# Minibinder variants against an Fe2OG dioxygenase domain-containing protein

The target was an Fe2OG dioxygenase domain-containing protein from Gammaproteobacteria.

Target sequence: MLITTTVDELTADHLAGLIQARHYGILIKGFAPADTVELARERLSRHELRSAFSEQNEFVRLGKAYIEIGDEASRAEYHAQAVPTIRRVRDVFRPLASPIDELRLLLDEVWPKGARLLDVNGQKCFVGITRFLGNGTDLTPHTDNLERNAPQDHEPKLLTQLSANVYLAIPEDGGELEFWGQQPDEAEYERLRGSRAYGIERHLLPPPEVVVKPEPGDLILLNPRLIHAVRPSATATRITLGVFIGYFGDDQPLAYWS

Starting binder: MNYERYLDVVKEVLEQDGIDPKPYEELNKEIVEVLKKIPNKEVKHFLAKQYIGFVILSPPSVVEEAIEELDKLAREGKQSKENFNRVFKKFR

Computed backbone of the complex, before any changes:
């Protein structure tokens, strides 16, 4: 079930339901104010972003996600750049609040033990990865085992990892999120994926239970262990702010990072 | 809204960015007094969130000027997201 709610009505039980896969998504419409979205769209379309659409990278971004770390040198660089990059993301929205900081406040207010920026062995993580998905990108039905790629040096151990996206730009045609509400185990997923490099052919699945078109300013929280997809867009760039949210137990704070 | 918790969150966010929170302590209390004047929960939460992004990027003297204008809007019954955004944009 996709839950639609507001910042004022969001509860810890809504988050628990997402963690427990009783819901596959939470939608908060207009989470980022219209002025904030327009300012970001204007600035993100400027010169600094044109060079980021290199032919060697289908996914252009501001910042680097923890999952992209491949060795100790890149890990050290990730942590060294975390705070400066958070500031760079904030500068997109200055003097308005970044939707990332708004999300951090919301999570801290709603969850009984609060929410904190993830810290690994005294080193701060980045949060606020901005992703640019070009035309033609098809995120076929899939699940993500994000816990496998999260920081492993944290105690207590990460139990569930959620994804949060704030939408800054959505193509007029395409870009819908599709949800099936199914959580296949690894063997079932591999059988459905078959010989494909990525994802599941849609004909192997029933119709999606829910199809939602995000609008600029919307926040969607999702449990990536449940089958989901993003429909391709023919012509326009989709821009999102991405946040991972870690659950470490009911008596622990949440943590967020990118 | 839990105002004591909010003050802790603002302090934490400043500290996590390597910003000394001491010059902002009284200013953060002042924004809480502005928030208390806003009966509409949605508008109150909007202002609280925008302030966090603003305070991190602004020196204390700029924050002080902005709070004075926000307080005036709250007192005059001009408590809207649009009006509060206009104040923050002024310091852009």
């Amino acid at each position: 079930m996709l839950i639609t709610t507001t910042v004022d009505e969001l509860t810890a039980d809504h988050l628990a339901g997402l963690i427990q896969a009783r819901h596959y998504g939470i939608l908060i419409k207009g989470f980022a104010p219209a002025d904030t979205v327009e300012l970001a769209r204007e600035r993100l379309s400027r010169h600094e972003l044109r060079s980021a659409f290199s032919e060697q990278n289908e996914f252009v971004r501001l910042g680097k996600a923890y999952i992209e770390i491949g060795d100790e040198a890149s890990r050290a660089e990730y942590h060294a750049q975390a705070v400066p990059t958070i500031r760079r993301v904030r500068d997109v929205f200055r003097p308005l609040a970044s939707p990332i900081d708004e999300l951090r406040l919301l999570l801290d207010e709603v969850w009984p033990k609060g929410a904190r920026l993830l810290d690994v062995n005294g080193q701060k993580c980045f949060v606020g990865i901005t992703r640019f998905l070009g035309n033609g990108t098809d995120l076929t039905p899939h699940t993500d085992n994000l816990e496998r790629n999260a920081p492993q040096d944290h105690e207590p151990k990460l139990l569930t990892q959620l994804s949060a996206n704030v939408y800054l730009a959505i193509p007029e045609d395409g870009g819908e999120l599709e949800f099936w509400g199914q959580q296949p185990d690894e063997a079932e997923y591999e059988r459905l994926r078959g010989s494909r490099a990525y994802g599941i052919e849609r004909h192997l699945l029933p119709p999606p239970e829910v199809v939602v078109k995000p609008e600029p300013g919307d926040l969607i929280l999702l449990n990536p262990r449940l089958i989901h997809a993003v429909r391709p867009s023919a012509t326009a760039t989709r821009i999102t702010l991405g946040v991972f949210i870690g659950y470490f137990g009911d008596d622990q704070p949440l943590a967020y990072w990118s | 809204m839990n105002y004591e918790r909010y003050l802790d969150v603002v302090k934490e966010v400043l500290e996590q960015d390597g910003i000394d929170p001491k010059p902002y302590e009284e200013l953060n209390k002042e924004i809480v007094e502005v928030l208390k004047k806003i009966p509409n929960k949605e508008v109150k939460h909007f202002l609280a969130k925008q302030y966090i992004g603003f305070v991190i990027l602004s020196p204390p003297s700029v924050v002080e000027e902005a709070i004075e204008e926000l307080d005036k809007l709250a007192r005059e019954g001009k408590q809207s997201k649009e009006n509060f955004n206009r104040v923050f944009k002024k310091f852009r």

All structures and binding effects described here were predicted by a model, and none was measured in a laboratory.

1. R92→L, at the binder's C-terminus, left predicted binding about the same. Leucine still rested against target P95 and removed a positive charge near target R43, but hydrogen bonds to target D8 and D35 were lost as binder E12 gained salt bridges. These changes may have cancelled out. The starting binder remained the working design.

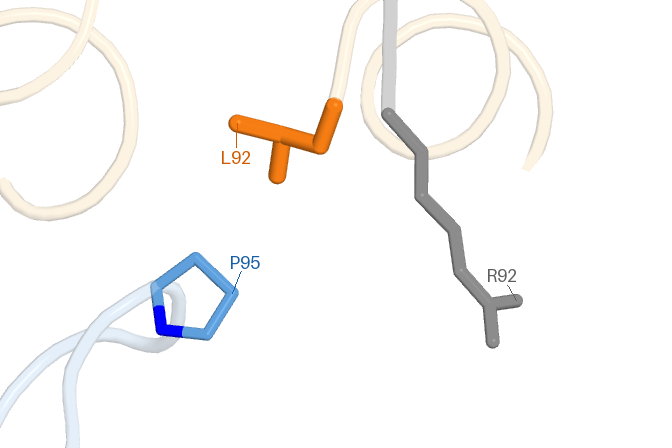
R92→L beside target P95, with the old side chain gray, the new one orange and the target blue. In every panel, a dashed line is a polar contact in that particular model; a bond that most other predictions lack is treated as absent in the text.

2. D17→L, in binder helix 1, was predicted to impair binding severely. Aspartate had made a salt bridge with target R90 and a backbone hydrogen bond to target R87, whereas the variant could not be placed reliably. This arginine-rich patch probably needed a negative partner.

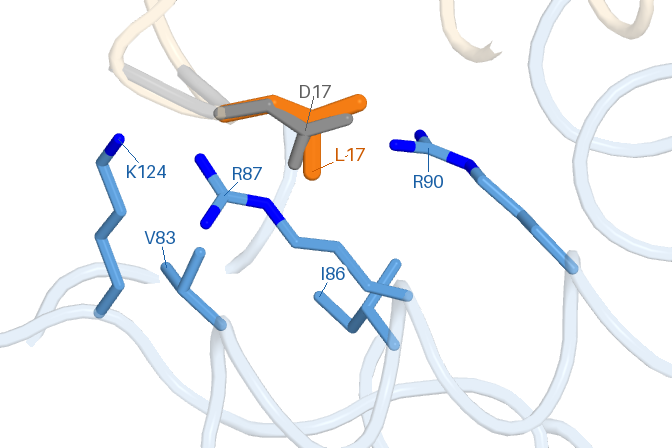
D17→L, overlaid on the earlier pose, near target R87 and R90.

3. F54→L, in helix 3, was expected to reduce affinity greatly. Phenylalanine had only grazed target P95, yet with leucine the binding arrangement became uncertain. So slight a contact did not explain the loss, although the ring may have supported the binder's own fold.

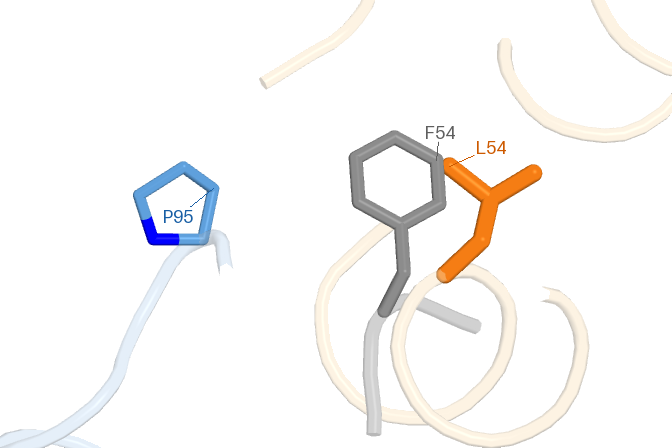
F54→L beside target P95.

4. I52→L, in helix 3, was expected to enhance affinity greatly. Isoleucine had touched target D101 and L105, while leucine kept only D101. Target R104 exchanged a hydrogen bond with binder Q16 for a salt bridge with binder E12, and lay near binder R5. Moving the side chain's branch away from the backbone may have suited the helix, but the contacts did not clearly account for so large a gain. This variant became the working design.

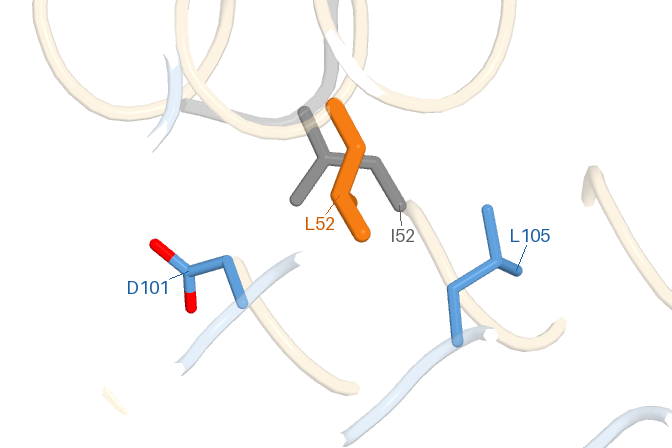
I52→L with target D101 and L105.

5. R5→K/L57→D, in helices 1 and 3, was far inferior by the score. Lysine touched target D108 and G114 but lacked arginine's salt bridge to D108. Aspartate stayed against target R94 and P95, losing leucine's contact with R90 and the backbone hydrogen bond to R94. Either mutation could have been responsible, and neither was kept.

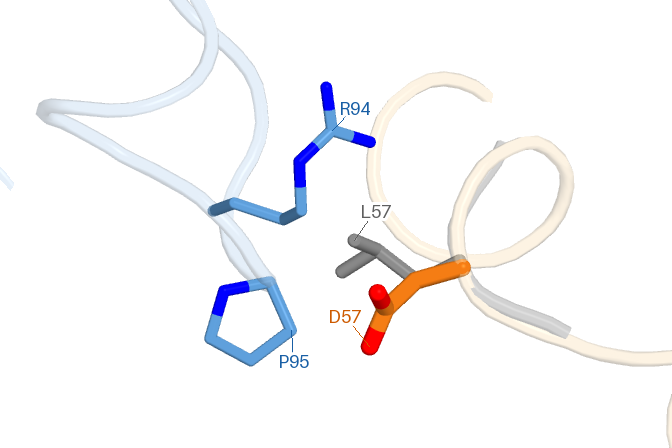
L57→D near target R94 and P95, with the old binder overlaid on the new pose.

6. H45→K, in helix 3, was predicted to improve binding. Histidine had scarcely reached target D8 and E109, whereas lysine formed salt bridges with both. A longer, reliably positive side chain apparently suited this acidic pair. The mutation joined I52→L in the working design.

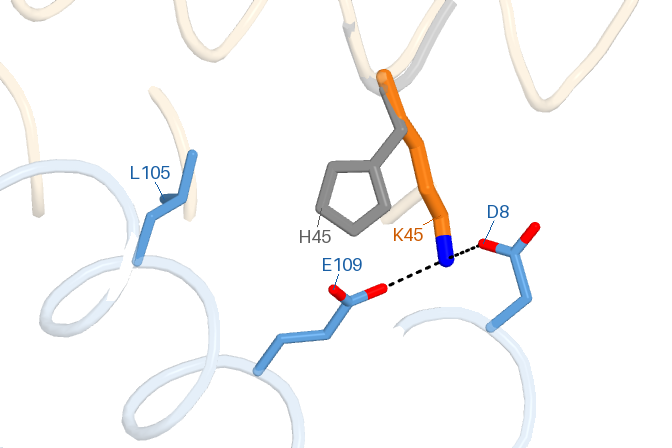
H45→K with target D8, L105 and E109.

7. With R5→D/G18→E, in helix 1 and the following loop, predicted binding was much weaker. Binder R5 had formed a salt bridge with target D108, while binder G18 had no consistent partner. The variant gave no dependable complex. Repulsion between the new aspartate and target D108 was plausible, as was a cost from losing the flexible loop glycine.

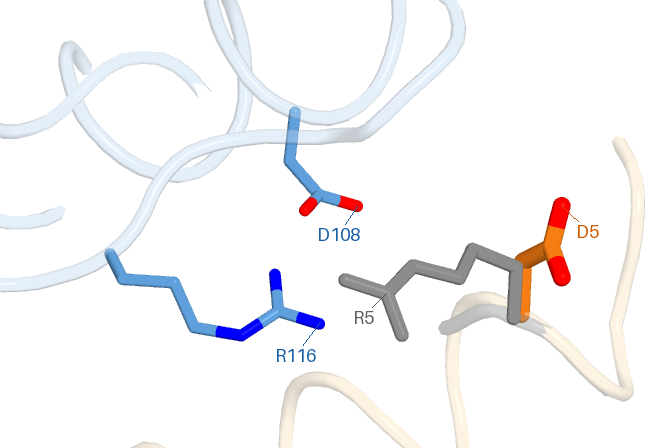
R5→D, overlaid on the earlier pose, near target D108 and R116.

8. D17→E was far inferior to the working design by the score. Glutamate preserved the salt bridges to target R87 and R90, so lost contacts did not explain the result. Charge alone seemed insufficient here, and the extra methylene may have made the fit less favorable.

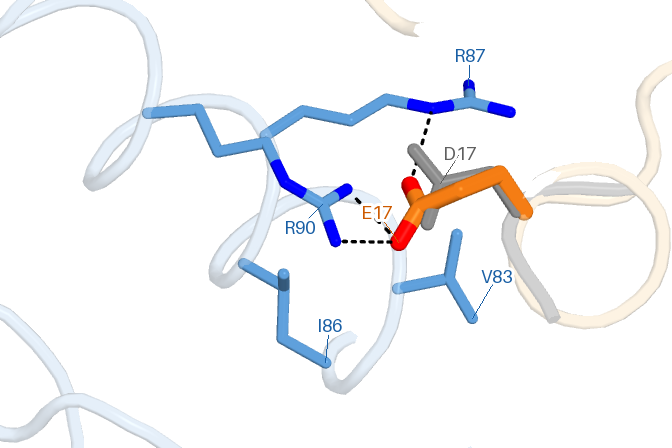
D17→E with target V83, I86, R87 and R90.

9. V9→N/K89→N, in helices 1 and 5, was expected to reduce affinity sharply. Valine had nestled against target R104, L105 and D108, but its polar replacement touched only L105. Lysine had paired with target D35 and leaned on L96, and asparagine held neither contact. Poorer packing and the missing salt bridge could both have contributed.

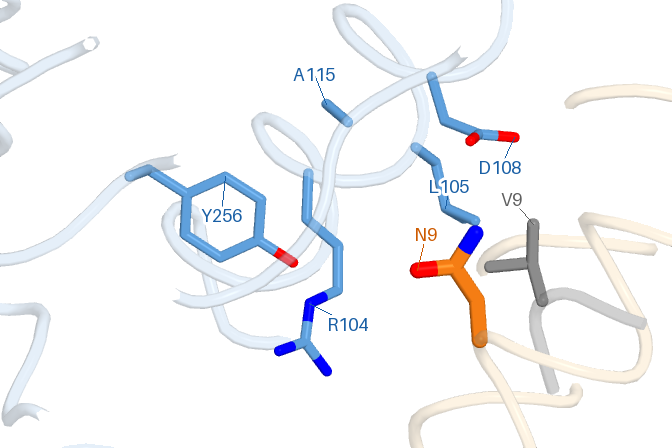
V9→N near target R104, L105 and D108.

10. G18→E/L57→Y was predicted to impair binding markedly. Glutamate, replacing the loop glycine, only brushed target V83, R87 and K124. Tyrosine kept leucine's contacts, reached target P95 and added hydrogen bonds to the target backbone at R90 and L96, while binder E12 lost its salt bridge to target R104. Either the ring's bulk or the altered loop may have outweighed the added bonds.

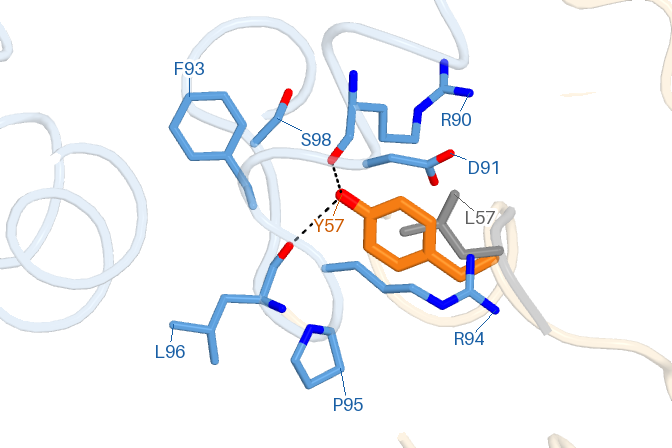
L57→Y among target R90, R94, P95 and L96.

11. Predicted binding was far weaker with D17→W/K49→L, in helices 1 and 3. Aspartate had bridged target R87 and R90, and lysine had lain against target E102 and L105. The variant's position on the target was unresolved. Losing the aspartate was a likely cause, given rounds 2 and 8, but the effect of K49→L could not be separated.

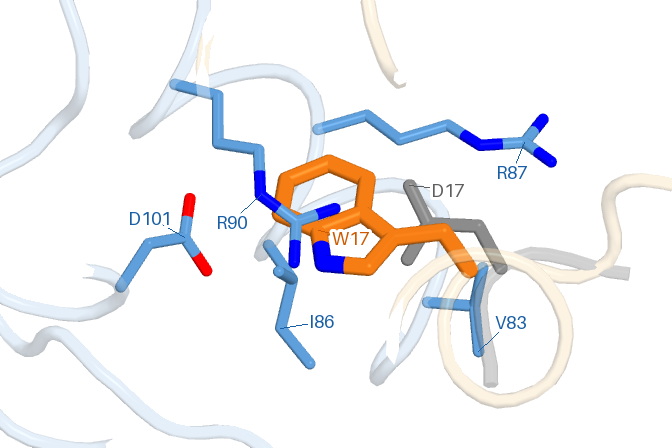
D17→W, overlaid on the earlier pose, near target R87, R90 and D101.

12. E15→Y, in helix 1, was expected to reduce affinity substantially. Both side chains merely skimmed target K124, and small rearrangements around target R104 offered no clear explanation. Glutamate may have helped through longer-range attraction or by stabilizing its helix.

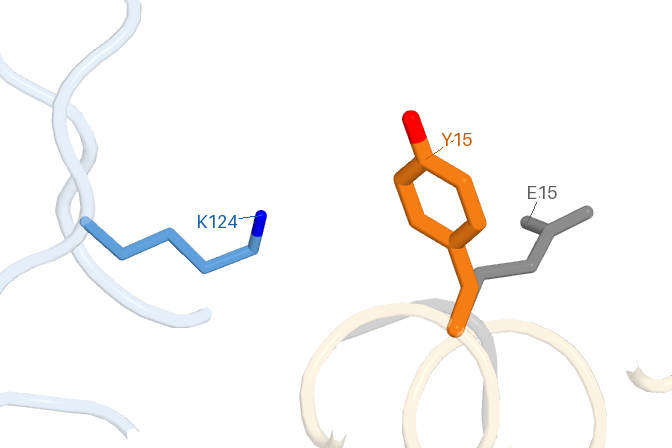
E15→Y beside target K124.

13. Q50→D, in helix 3, made predicted binding much weaker. Glutamine had hydrogen-bonded to target E102 and the backbone of target A97, while aspartate made only glancing contact with target P95, L96 and A97. Aspartate is shorter and lacks the amide donor, and its charge was probably unwelcome near target E102.

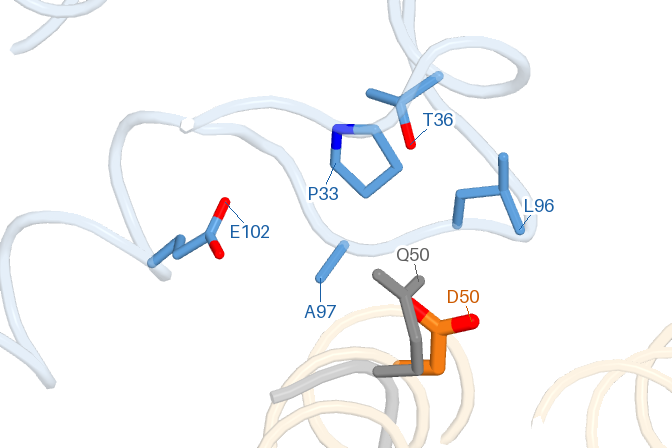
Q50→D near target L96, A97 and E102.

14. Q16→E/L57→V, in helices 1 and 3, made predicted binding stronger. Glutamine had rested on target L117 and K124. Glutamate stayed against L117, hydrogen-bonded to its backbone and formed a salt bridge with target R104. Valine preserved leucine's contacts with target R90 and R94, including the backbone hydrogen bond. The new charge pair was a plausible contributor, though neither mutation was tried alone. Both entered the working design.

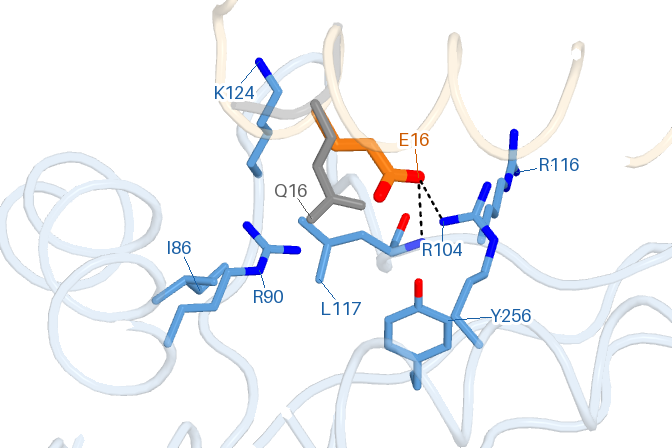
Q16→E near target R104, L117 and K124.

15. D17→E/G53→W, in helices 1 and 3, was far inferior by the score. Glutamate paired with target R90 and R94 instead of R87 and R90. Where glycine had hardly met target A97 and D101, tryptophan pressed against target R90, L96 and A97. The binder shifted, and its E16 lost hold of target L117. The ring may have crowded the interface, but D17→E alone had already been strongly disfavored. Neither mutation was kept.

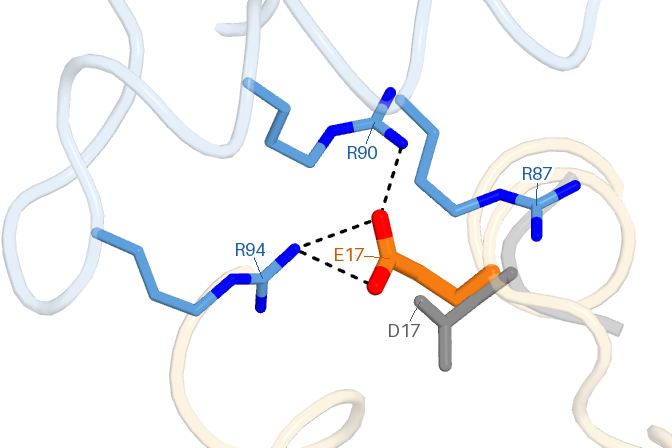
D17→E near target R87, R90 and R94, with the old binder overlaid on the new pose.

The best design overall carried Q16→E/H45→K/I52→L/L57→V. Its interface was modelled with confidence, and its predicted binding was far stronger than that of the starting binder.

Final binder: MNYERYLDVVKEVLEEDGIDPKPYEELNKEIVEVLKKIPNKEVKKFLAKQYLGFVIVSPPSVVEEAIEELDKLAREGKQSKENFNRVFKKFR

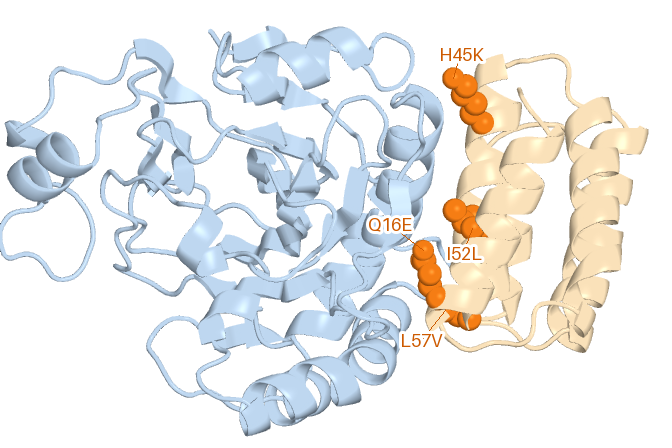
The final complex, with the target pale blue, the binder pale orange and side chains differing from the start as orange spheres.

Against this target, the predictions favored an interface carried by binder helices 1 and 3, with charges matched locally. On helix 1, they preferred aspartate specifically at position 17, facing target R87 and R90. The best design also set glutamates at 12 and 16 against target R104, with arginine at 5 and valine at 9 against target D108.

On helix 3, the predictions favored lysine at 45 near target D8, glutamine at 50 to bond with the backbone of target A97, leucine at 52 against target D101 and phenylalanine at 54 beside target P95. A modest aliphatic residue at 57 against target R90 and R94 also appeared suitable, as did lysine at 89 on helix 5 opposite target D35, although both positions were varied only in paired mutations.

The predictions argued against replacing binder D17, even with glutamate, and against aspartate at 50, leucine at 54 or tyrosine at 15. With less certainty about the individual cause, they also disfavored replacing binder R5, V9, G18, K49 or K89, and placing tryptophan at 53 or either aspartate or tyrosine at 57.